User: The target is a carbohydrate kinase family protein from a Candidatus Lokiarchaeota archaeon, possibly just one domain. How does this 89-residue minibinder sit on it?

Target: MVKDFDVICIGAALVDIIAKIKRHPIEDDEIYVPNLQLMSGGAAANTAYSCALLGLKVAFLGKIGYKDEFGKKIINDFKEVSLNITLIKYSQEQSTGLAYVAIEKSGDRRIYAYSGAANSLSSEEIKSEEILKAKTIFLSSLKNLEPFKKAAKIEKKKIYQ

Starting design: GIELYKKDGKYYVRLKLDETGDYYEASFEDAESEEELYQLAQKLFLSILQEYAKKKPTDEAKDAVIDFIGELAELFDFSFLSKLKRFLQ

Folding the sequences together gives this model.
């Protein structure tokens, strides 16, 4: 049977805000950030993106904010590599996750992470009919494991049937 | 392709990137839990995938990546990890 997807990657998508700086600020300090880069991130999303670059048919299943600019960036980045977005869920209550990553010349990093909508993905949003559209699934980057347990059970049943 | 095997009580993962024989290998002998083993396997896989995306892979290489993802998915069910370990012995 021909499957719609080679893999569905399930987990977090967020935007990394990368600031390359000369030094980290001290208390009550302000530093100039000469370069600021926004990159789509999250381990599950990065895996999906890499699989799509490899030429696999990939869908991402995760949750982002409804009609916010970081969510739009993630969607646009996925579309650029023909990654399927039809399984993405949207939160009305929480915005798209982000991580602010300040990187000193030394390589020393300070990271402030906001999981946002990504961590609100629920077991009820894992649908058997969607999971069965792929040859396999990849699970990463959620603190709440309940959606993963459900997805794994659906995948395990497919193997035994 | 991807090979999971056990030698002298230790678990190994080998991923061949193409027909030239290039591969990555890691040991999971020191994993203290099935969740830790799964996380280590995912970390190795992402590293391999990122390297592989820099090349233009063959259909065999794409199939090998799909198979490895499938093996990772089976590993997430922690009771299933015990069965996989015995199978690879």
């Amino acid at each position: 049977m021909v499957k719609d997807f080679d893999v569905i990657c399930i987990g977090a998508a967020l935007v990394d805000i990368i600031a390359k700086i000369k030094r980290h600020p001290i208390e009550d300090d302000e530093i100039y950030v000469p370069n600021l880069q926004l990159m789509s991130g999250g381990a599950a999303a990065n895996t999906a993106y890499s699989c799509a670059l490899l030429g696999l048919k990939v869908a991402f299943l995760g949750k982002i904010g409804y009609k916010d600019e970081f969510g739009k960036k993630i969607i646009n980045d996925f579309k650029e590599v023909s990654l399927n977005i039809t399984l993405i869920k949207y939160s009305q209550e929480q915005s798209t996750g982000l991580a602010y990553v300040a990187i000193e010349k030394s390589g020393d990093r300070r990271i402030y992470a906001y999981s946002g909508a990504a961590n609100s993905l629920s077991s009820e949003e894992i649908k058997s009919e969607e999971i069965l559209k792929a040859k396999t699934i990849f699970l990463s980057s959620l603190k709440n494991l309940e959606p993963f347990k459900k997805a794994a059970k659906i995948e395990k049943k497919k193997i035994y049937q | 392709g991807i090979e999971l095997y056990k030698k002298d009580g230790k678990y190994y993962v080998r991923l061949k990137l193409d027909e030239t024989g290039d591969y990555y290998e890691a040991s999971f002998e020191d994993a203290e839990s099935e969740e830790e083993l799964y996380q280590l396997a995912q970390k190795l896989f992402l590293s391999i995938l990122q390297e592989y995306a820099k090349k233009k892979p063959t259909d065999e290489a794409k199939d090998a990546v799909i198979d490895f993802i499938g093996e990772l998915a089976e590993l997430f069910d922690f009771s299933f990890l015990s069965k996989l370990k015995r199978f690879l012995q």

Model: Nothing here is measured in a lab; structures and outcomes alike are computed predictions. On the binder's first helix, Tyr38 and Gln42 hydrogen-bond to the backbone of target Leu139, while Phe45 and Leu49 lie against the helix bearing target Thr47. On the second, Ile69, Leu72 and Phe76 cover target strands around Phe138, and Asp77 forms a salt bridge with target Lys156.

User: The first trial is V65L. Binder Val65, in the second helix, rests on target Leu54. Does the mutation weaken binding?

Model: Yes, it is predicted to. The binder no longer settles into a reliable pose, perhaps because the longer leucine crowds this spot. The starting design remains the incumbent, the best so far.

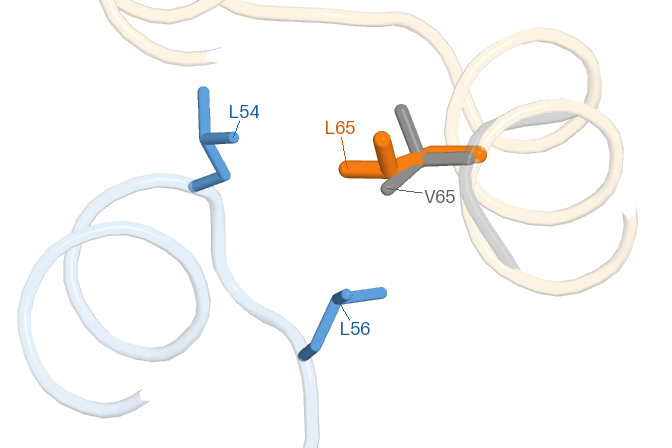
V65L near target Leu54 and Leu56, with the old side chain gray, the new one orange and target residues blue. In every panel, a dashed line is a polar contact in that particular model; a bond that most other predictions lack is treated as absent in the text.

User: Ala73, in the same helix, grazes target Ile137. Is my colleague right that A73F binds more poorly?

Model: No, predicted binding is stronger, and A73F is kept. Phe73 reaches target Ile137, Leu139, Ala152, Glu155, Lys156 and Ile159. The ring probably fills a largely hydrophobic space between strand and helix that alanine leaves empty.

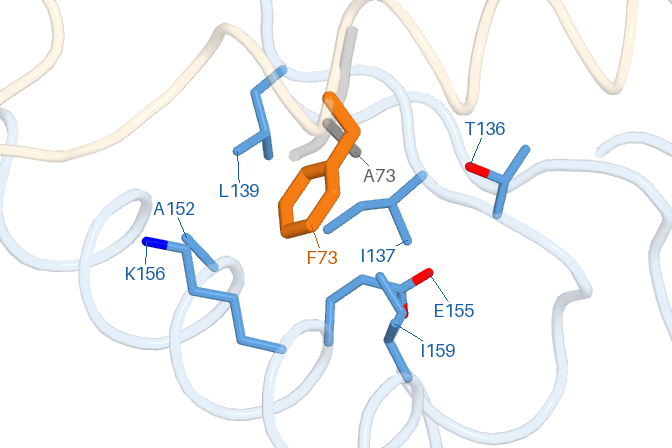
A73F among target Ile137, Leu139, Ala152 and Ile159.

User: Neighboring Leu72 now only brushes target Phe138. What's the likely effect of L72I?

Model: Likely a loss in binding, so leucine stays. Ile72 has no lasting target contact, though binder Phe78 and Leu81 gain some. Branching near the backbone may shorten its reach and suit the helix less.

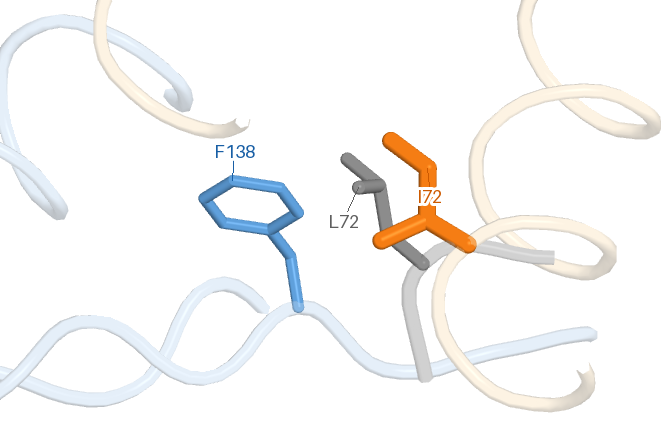
L72I beside target Phe138.

User: Neither Tyr23, in a binder loop, nor Leu81, in the second helix, holds onto the target. Say whether Y23W/L81E raises binding.

Model: It does in the prediction, making a new incumbent. Neither new residue engages the target, and binder Leu49 loses target Leu54, so contacts don't explain the gain.

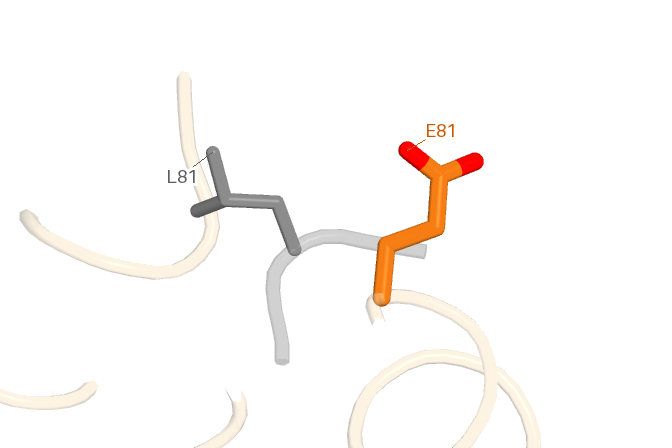
L81E, with the old binder overlaid on the new pose and no target residue close enough to draw.

User: Binder Leu49 sits against target Thr47, Ser50 and Cys51, and Ser79 skims target Lys149 and Lys153. Does L49T/S79D make a weaker binder?

Model: Yes, a weaker one by prediction, so it is dropped. Thr49 trades leucine's contacts for target Leu54, and Asp79 finds no stable partner. Lost hydrophobic bulk may matter, but either mutation could be responsible.

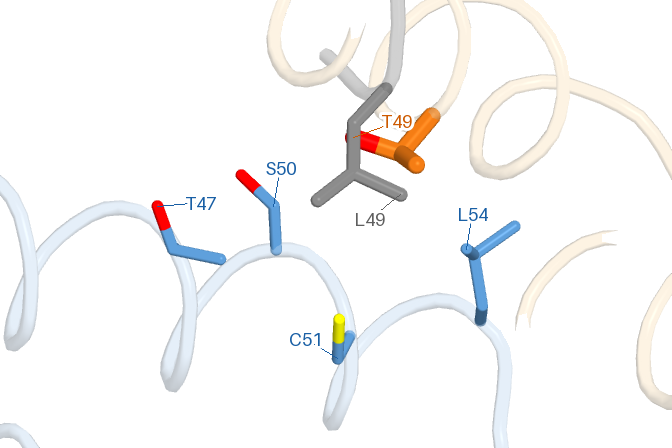
L49T by target Thr47, Ser50, Cys51 and Leu54.

User: L46M/L49K changes that same leucine along with Leu46, which touches target Asn46. Does it bind more poorly, as my colleague thinks?

Model: Yes, far more poorly in the model, and it is discarded. No dependable pose emerges. Burying lysine's charge could be costly, though methionine's part can't be separated.

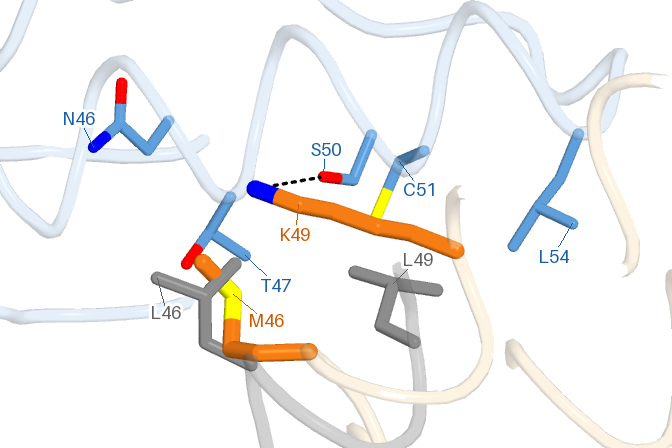
L46M/L49K facing target Asn46, Thr47, Ser50 and Cys51.

User: What's the likely effect of L49Y alone, at that Thr47, Ser50 and Cys51 patch?

Model: Likely a large loss, so Leu49 stays. The pose again becomes uncertain. Together, these trials suggest a snug site preferring a medium, nonpolar side chain to a small polar, charged or bulky one.

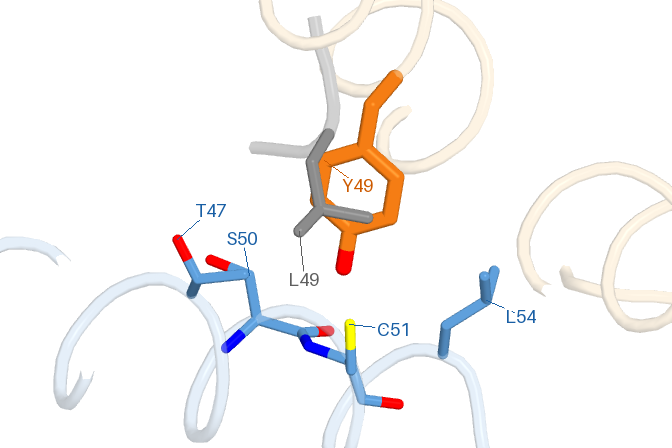
L49Y against target Thr47, Ser50, Cys51 and Leu54.

User: Ile66, in the second helix, contacts target Asp6, Leu56 and Lys135. Say whether I66W raises binding.

Model: It doesn't; it sharply lowers predicted binding and is rejected. The model can't place the binder with confidence, plausibly because tryptophan's double ring has no room.

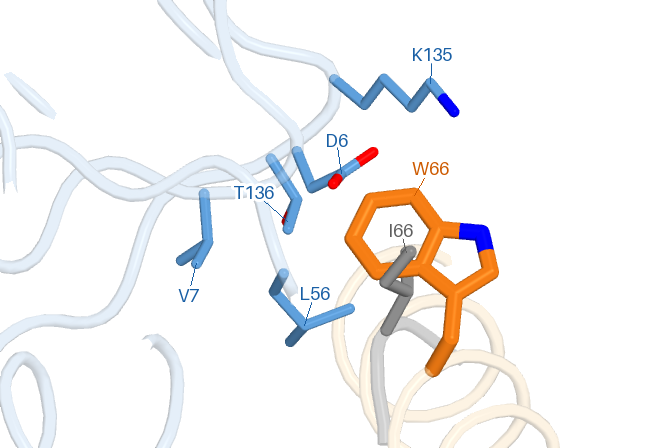
I66W near target Asp6, Leu56 and Lys135.

User: Ala61, early in that helix, has no regular target partner. Is A61E a weaker binder?

Model: Stronger, in fact, as predicted, and it becomes the incumbent. Glu61 also stays off the target, and binder Lys62 loses target Gly55. Contacts offer no explanation, though glutamate can stabilize the start of a helix.

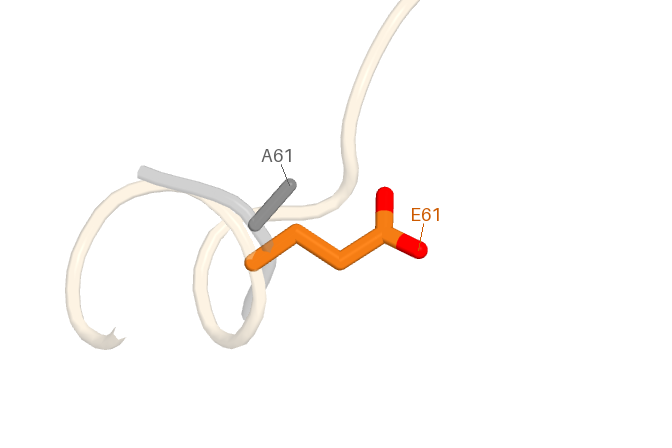
A61E, with no target residue near enough to draw.

User: Next is Y11H/L44A/F73V. Tyr11, on a binder strand, and Leu44, in the first helix, are off the interface; Phe73 meets target Ile137, Leu139, Ala152, Glu155 and Lys156. Is my colleague right to expect poorer binding?

Model: Yes, the prediction agrees, and the incumbent stands. His11 and Ala44 stay off the target, and Val73 retains only Ile137 and Glu155. Binder Tyr38's hydrogen bond and Asp77's salt bridge also disappear. Valine probably underfills the space, but it isn't the only change.

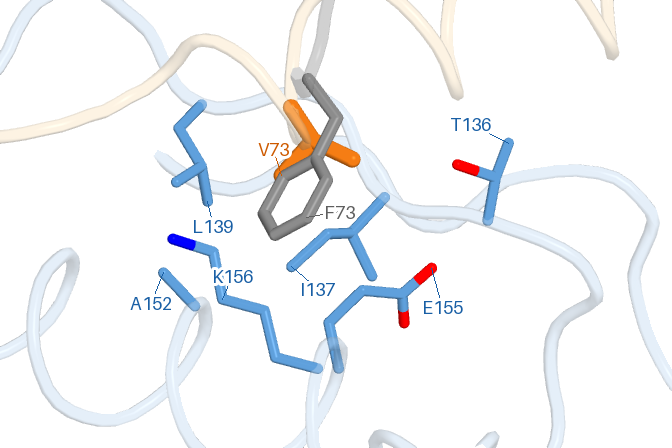
F73V among target Ile137, Leu139, Glu155 and Lys156.

User: What's the likely effect of Y11H by itself, away from the interface?

Model: Likely a loss, so Tyr11 stays. His11 makes no persistent contact, yet binder Phe76 loses target Leu139 and Asp77 packs less against Lys156. The effect seems indirect, and means valine can't take all the blame in the previous trial.

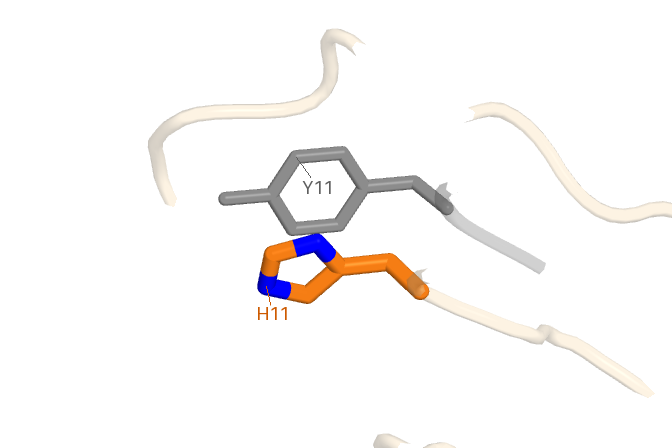
Y11H, with no target residue in drawing range.

User: In the first helix, Glu35 and Gln39 lack stable contacts, while Gln42 touches target Phe138 and bonds to Leu139's backbone. Say whether E35F/Q39E/Q42N raises binding.

Model: It does in the model, and all three carry forward. Phe35 lies against target Leu145 and Phe148, Glu39 hydrogen-bonds to Ser140 and the backbone of Ser141, and Asn42 preserves glutamine's contacts. Added hydrophobic cover and hydrogen bonds may both contribute.

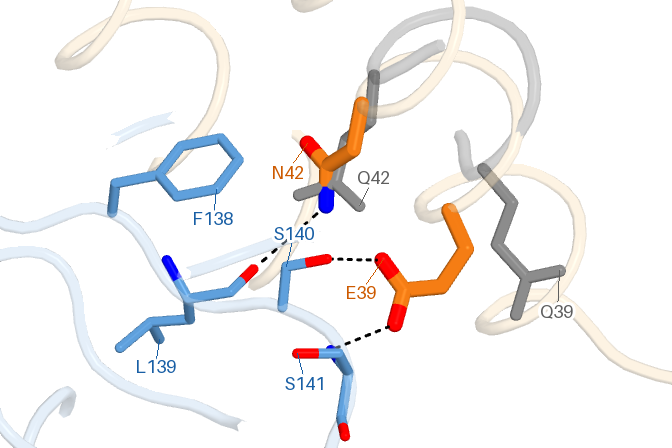
Q39E and Q42N alongside target Phe138, Leu139, Ser140 and Ser141.

User: Binder Asp77 has its salt bridge to target Lys156, and Phe78 has no firm contact. Does D77I/F78E weaken binding?

Model: No, it is predicted to strengthen it, giving a new incumbent. Ile77 leans on Lys156, presumably along its hydrocarbon stem, and Glu78 stays free. Binder Phe73 regains target Leu139, lost in the previous trial. The salt bridge appears dispensable, though neither mutation is isolated.

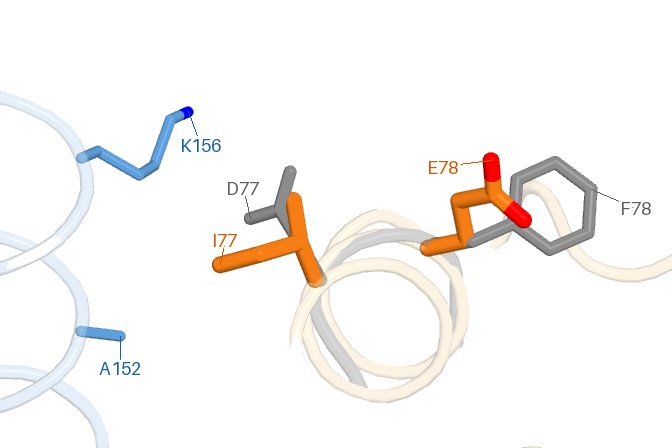
D77I/F78E near target Ala152 and Lys156.

User: Binder Glu39 bonds to target Ser140 and Ser141, and Asn42 to Leu139. Does E39H/N42M bind more poorly, as my colleague suspects?

Model: Yes, predicted binding is much poorer, so it is set aside. His39 only grazes the serines, and Met42 touches Phe138 without the backbone bond. Binder Phe35 also loses target Phe148. Those hydrogen bonds probably anchor the helix.

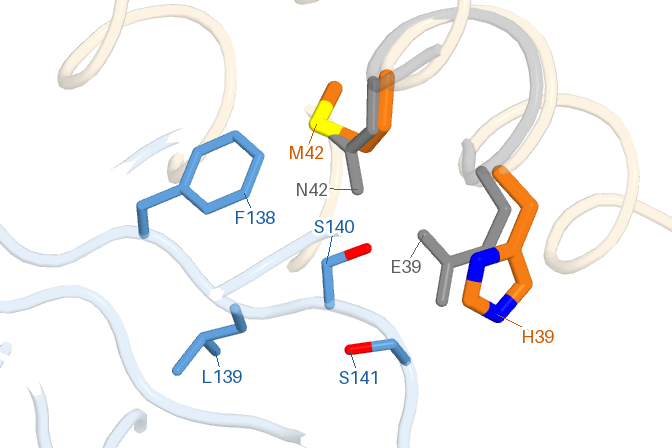
E39H/N42M by target Phe138, Leu139, Ser140 and Ser141.

User: What's the likely effect of F35L/E39R, changing the ring on target Leu145 and Phe148 and that serine-binding glutamate?

Model: Likely a loss, leaving the incumbent in place. Leu35 keeps only Leu145, and Arg39 leaves the serines to brush Leu142 and Leu145. Leucine covers less and arginine can't accept hydrogen bonds as glutamate does; either could matter.

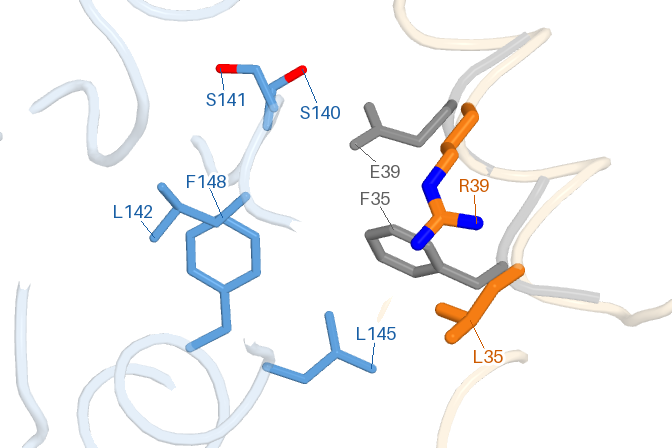
F35L/E39R near target Ser140, Ser141, Leu145 and Phe148.

User: With binder Glu39 on the serines and Leu46 on target Asn46, say whether E39Q/L46E raises binding.

Model: It doesn't; computed binding falls, and neither is kept. Glu46 adds hydrogen bonds to target Thr47 and Ser50, but Gln39 lets go of the serines. Every replacement of Glu39 loses those bonds, suggesting its carboxylate matters, although each comes with another mutation.

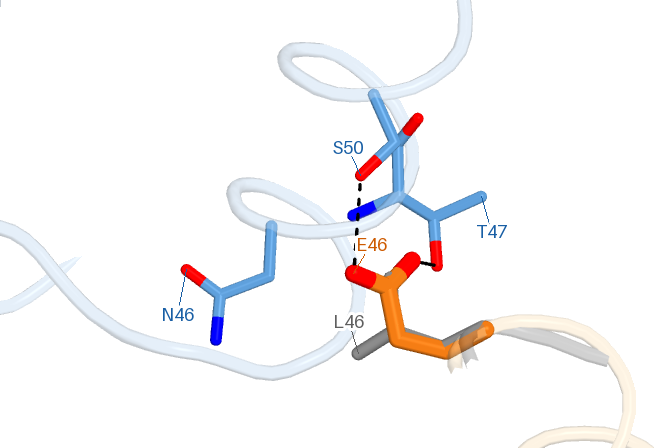
L46E beside target Asn46, Thr47 and Ser50.

User: Phe68, in the second helix, makes no sustained target contact. Is F68L a weaker binder?

Model: Not weaker, just about equivalent in the prediction, so Phe68 stays. Leu68 is also off the interface. Binder Asn42 gains a bond to target Ser140, and Leu49 adds packing, without evident benefit.

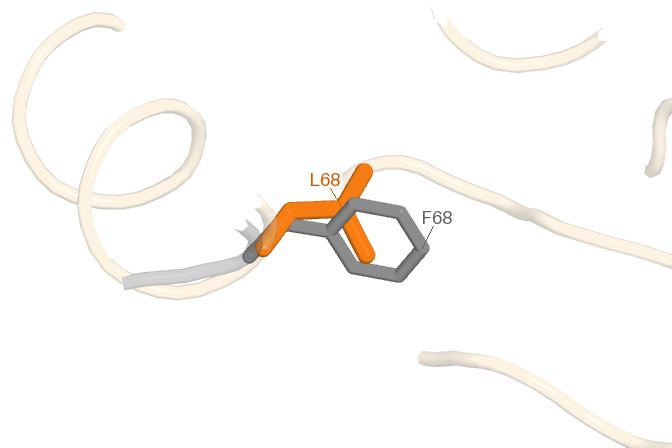
F68L, with no target residue close enough to show.

User: In that helix, Gly70 just reaches target Thr136, and Phe80 rests on Lys149. Is my colleague right that G70P/F80M binds more poorly?

Model: No, it is expected to bind more strongly, and both are kept. Pro70 settles against Thr136 and Met80 spans Leu145 and Lys149, while binder Ile69 loses target Phe138. Proline often disrupts helices, but the added nonpolar contact from the pair may compensate.

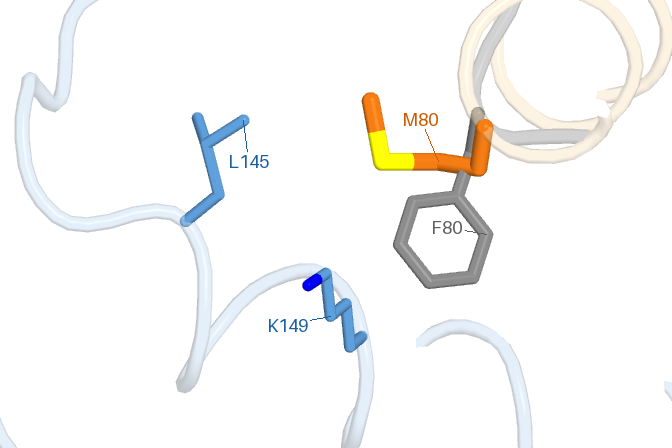
F80M next to target Leu145 and Lys149.

User: Which design is best overall, and what does this target want?

Model: That last incumbent, Y23W/E35F/Q39E/Q42N/A61E/G70P/A73F/D77I/F78E/F80M/L81E, ranks far above the start and has a confidently predicted interface, in which binder Glu81 now pairs with target Lys156.

Final design: GIELYKKDGKYYVRLKLDETGDWYEASFEDAESEFELYELANKLFLSILQEYAKKKPTDEEKDAVIDFIPELFELFIESMESKLKRFLQ

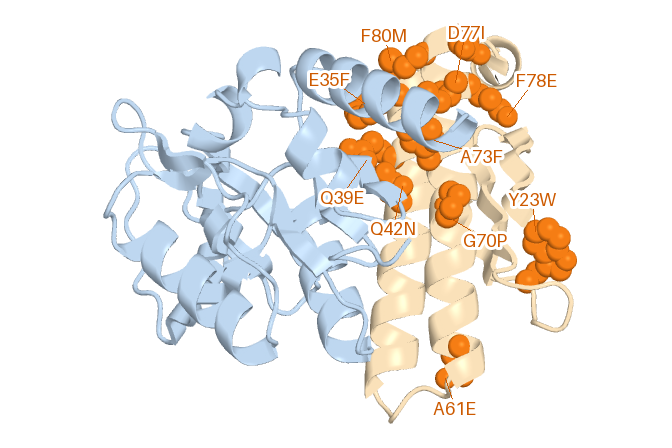
The final complex, with the target pale blue, the binder pale orange and side chains that differ from the start as orange spheres.

The predictions favor hydrophobic cover with a polar anchor. Binder position 73 suits a large aromatic between target Ile137 and the helix bearing Ala152, while Phe35, Phe76 and Met80 cover the area around target Leu145 and Phe148. The anchor comes from binder Tyr38 and Asn42 bonding to target Leu139's backbone, and Glu39 to Ser140 and Ser141. Support for positions 35, 39, 42 and 80 comes only from combined mutations.

Elsewhere the predictions favor moderate aliphatic side chains on the binder: leucine at 49 and 72, valine at 65 and isoleucine at 66. They argue against extra bulk at 49, 65 or 66, probably against charge at 49, and against giving up the hydrogen bonds at 39 and 42. Even away from the interface, they prefer tyrosine to histidine at 11.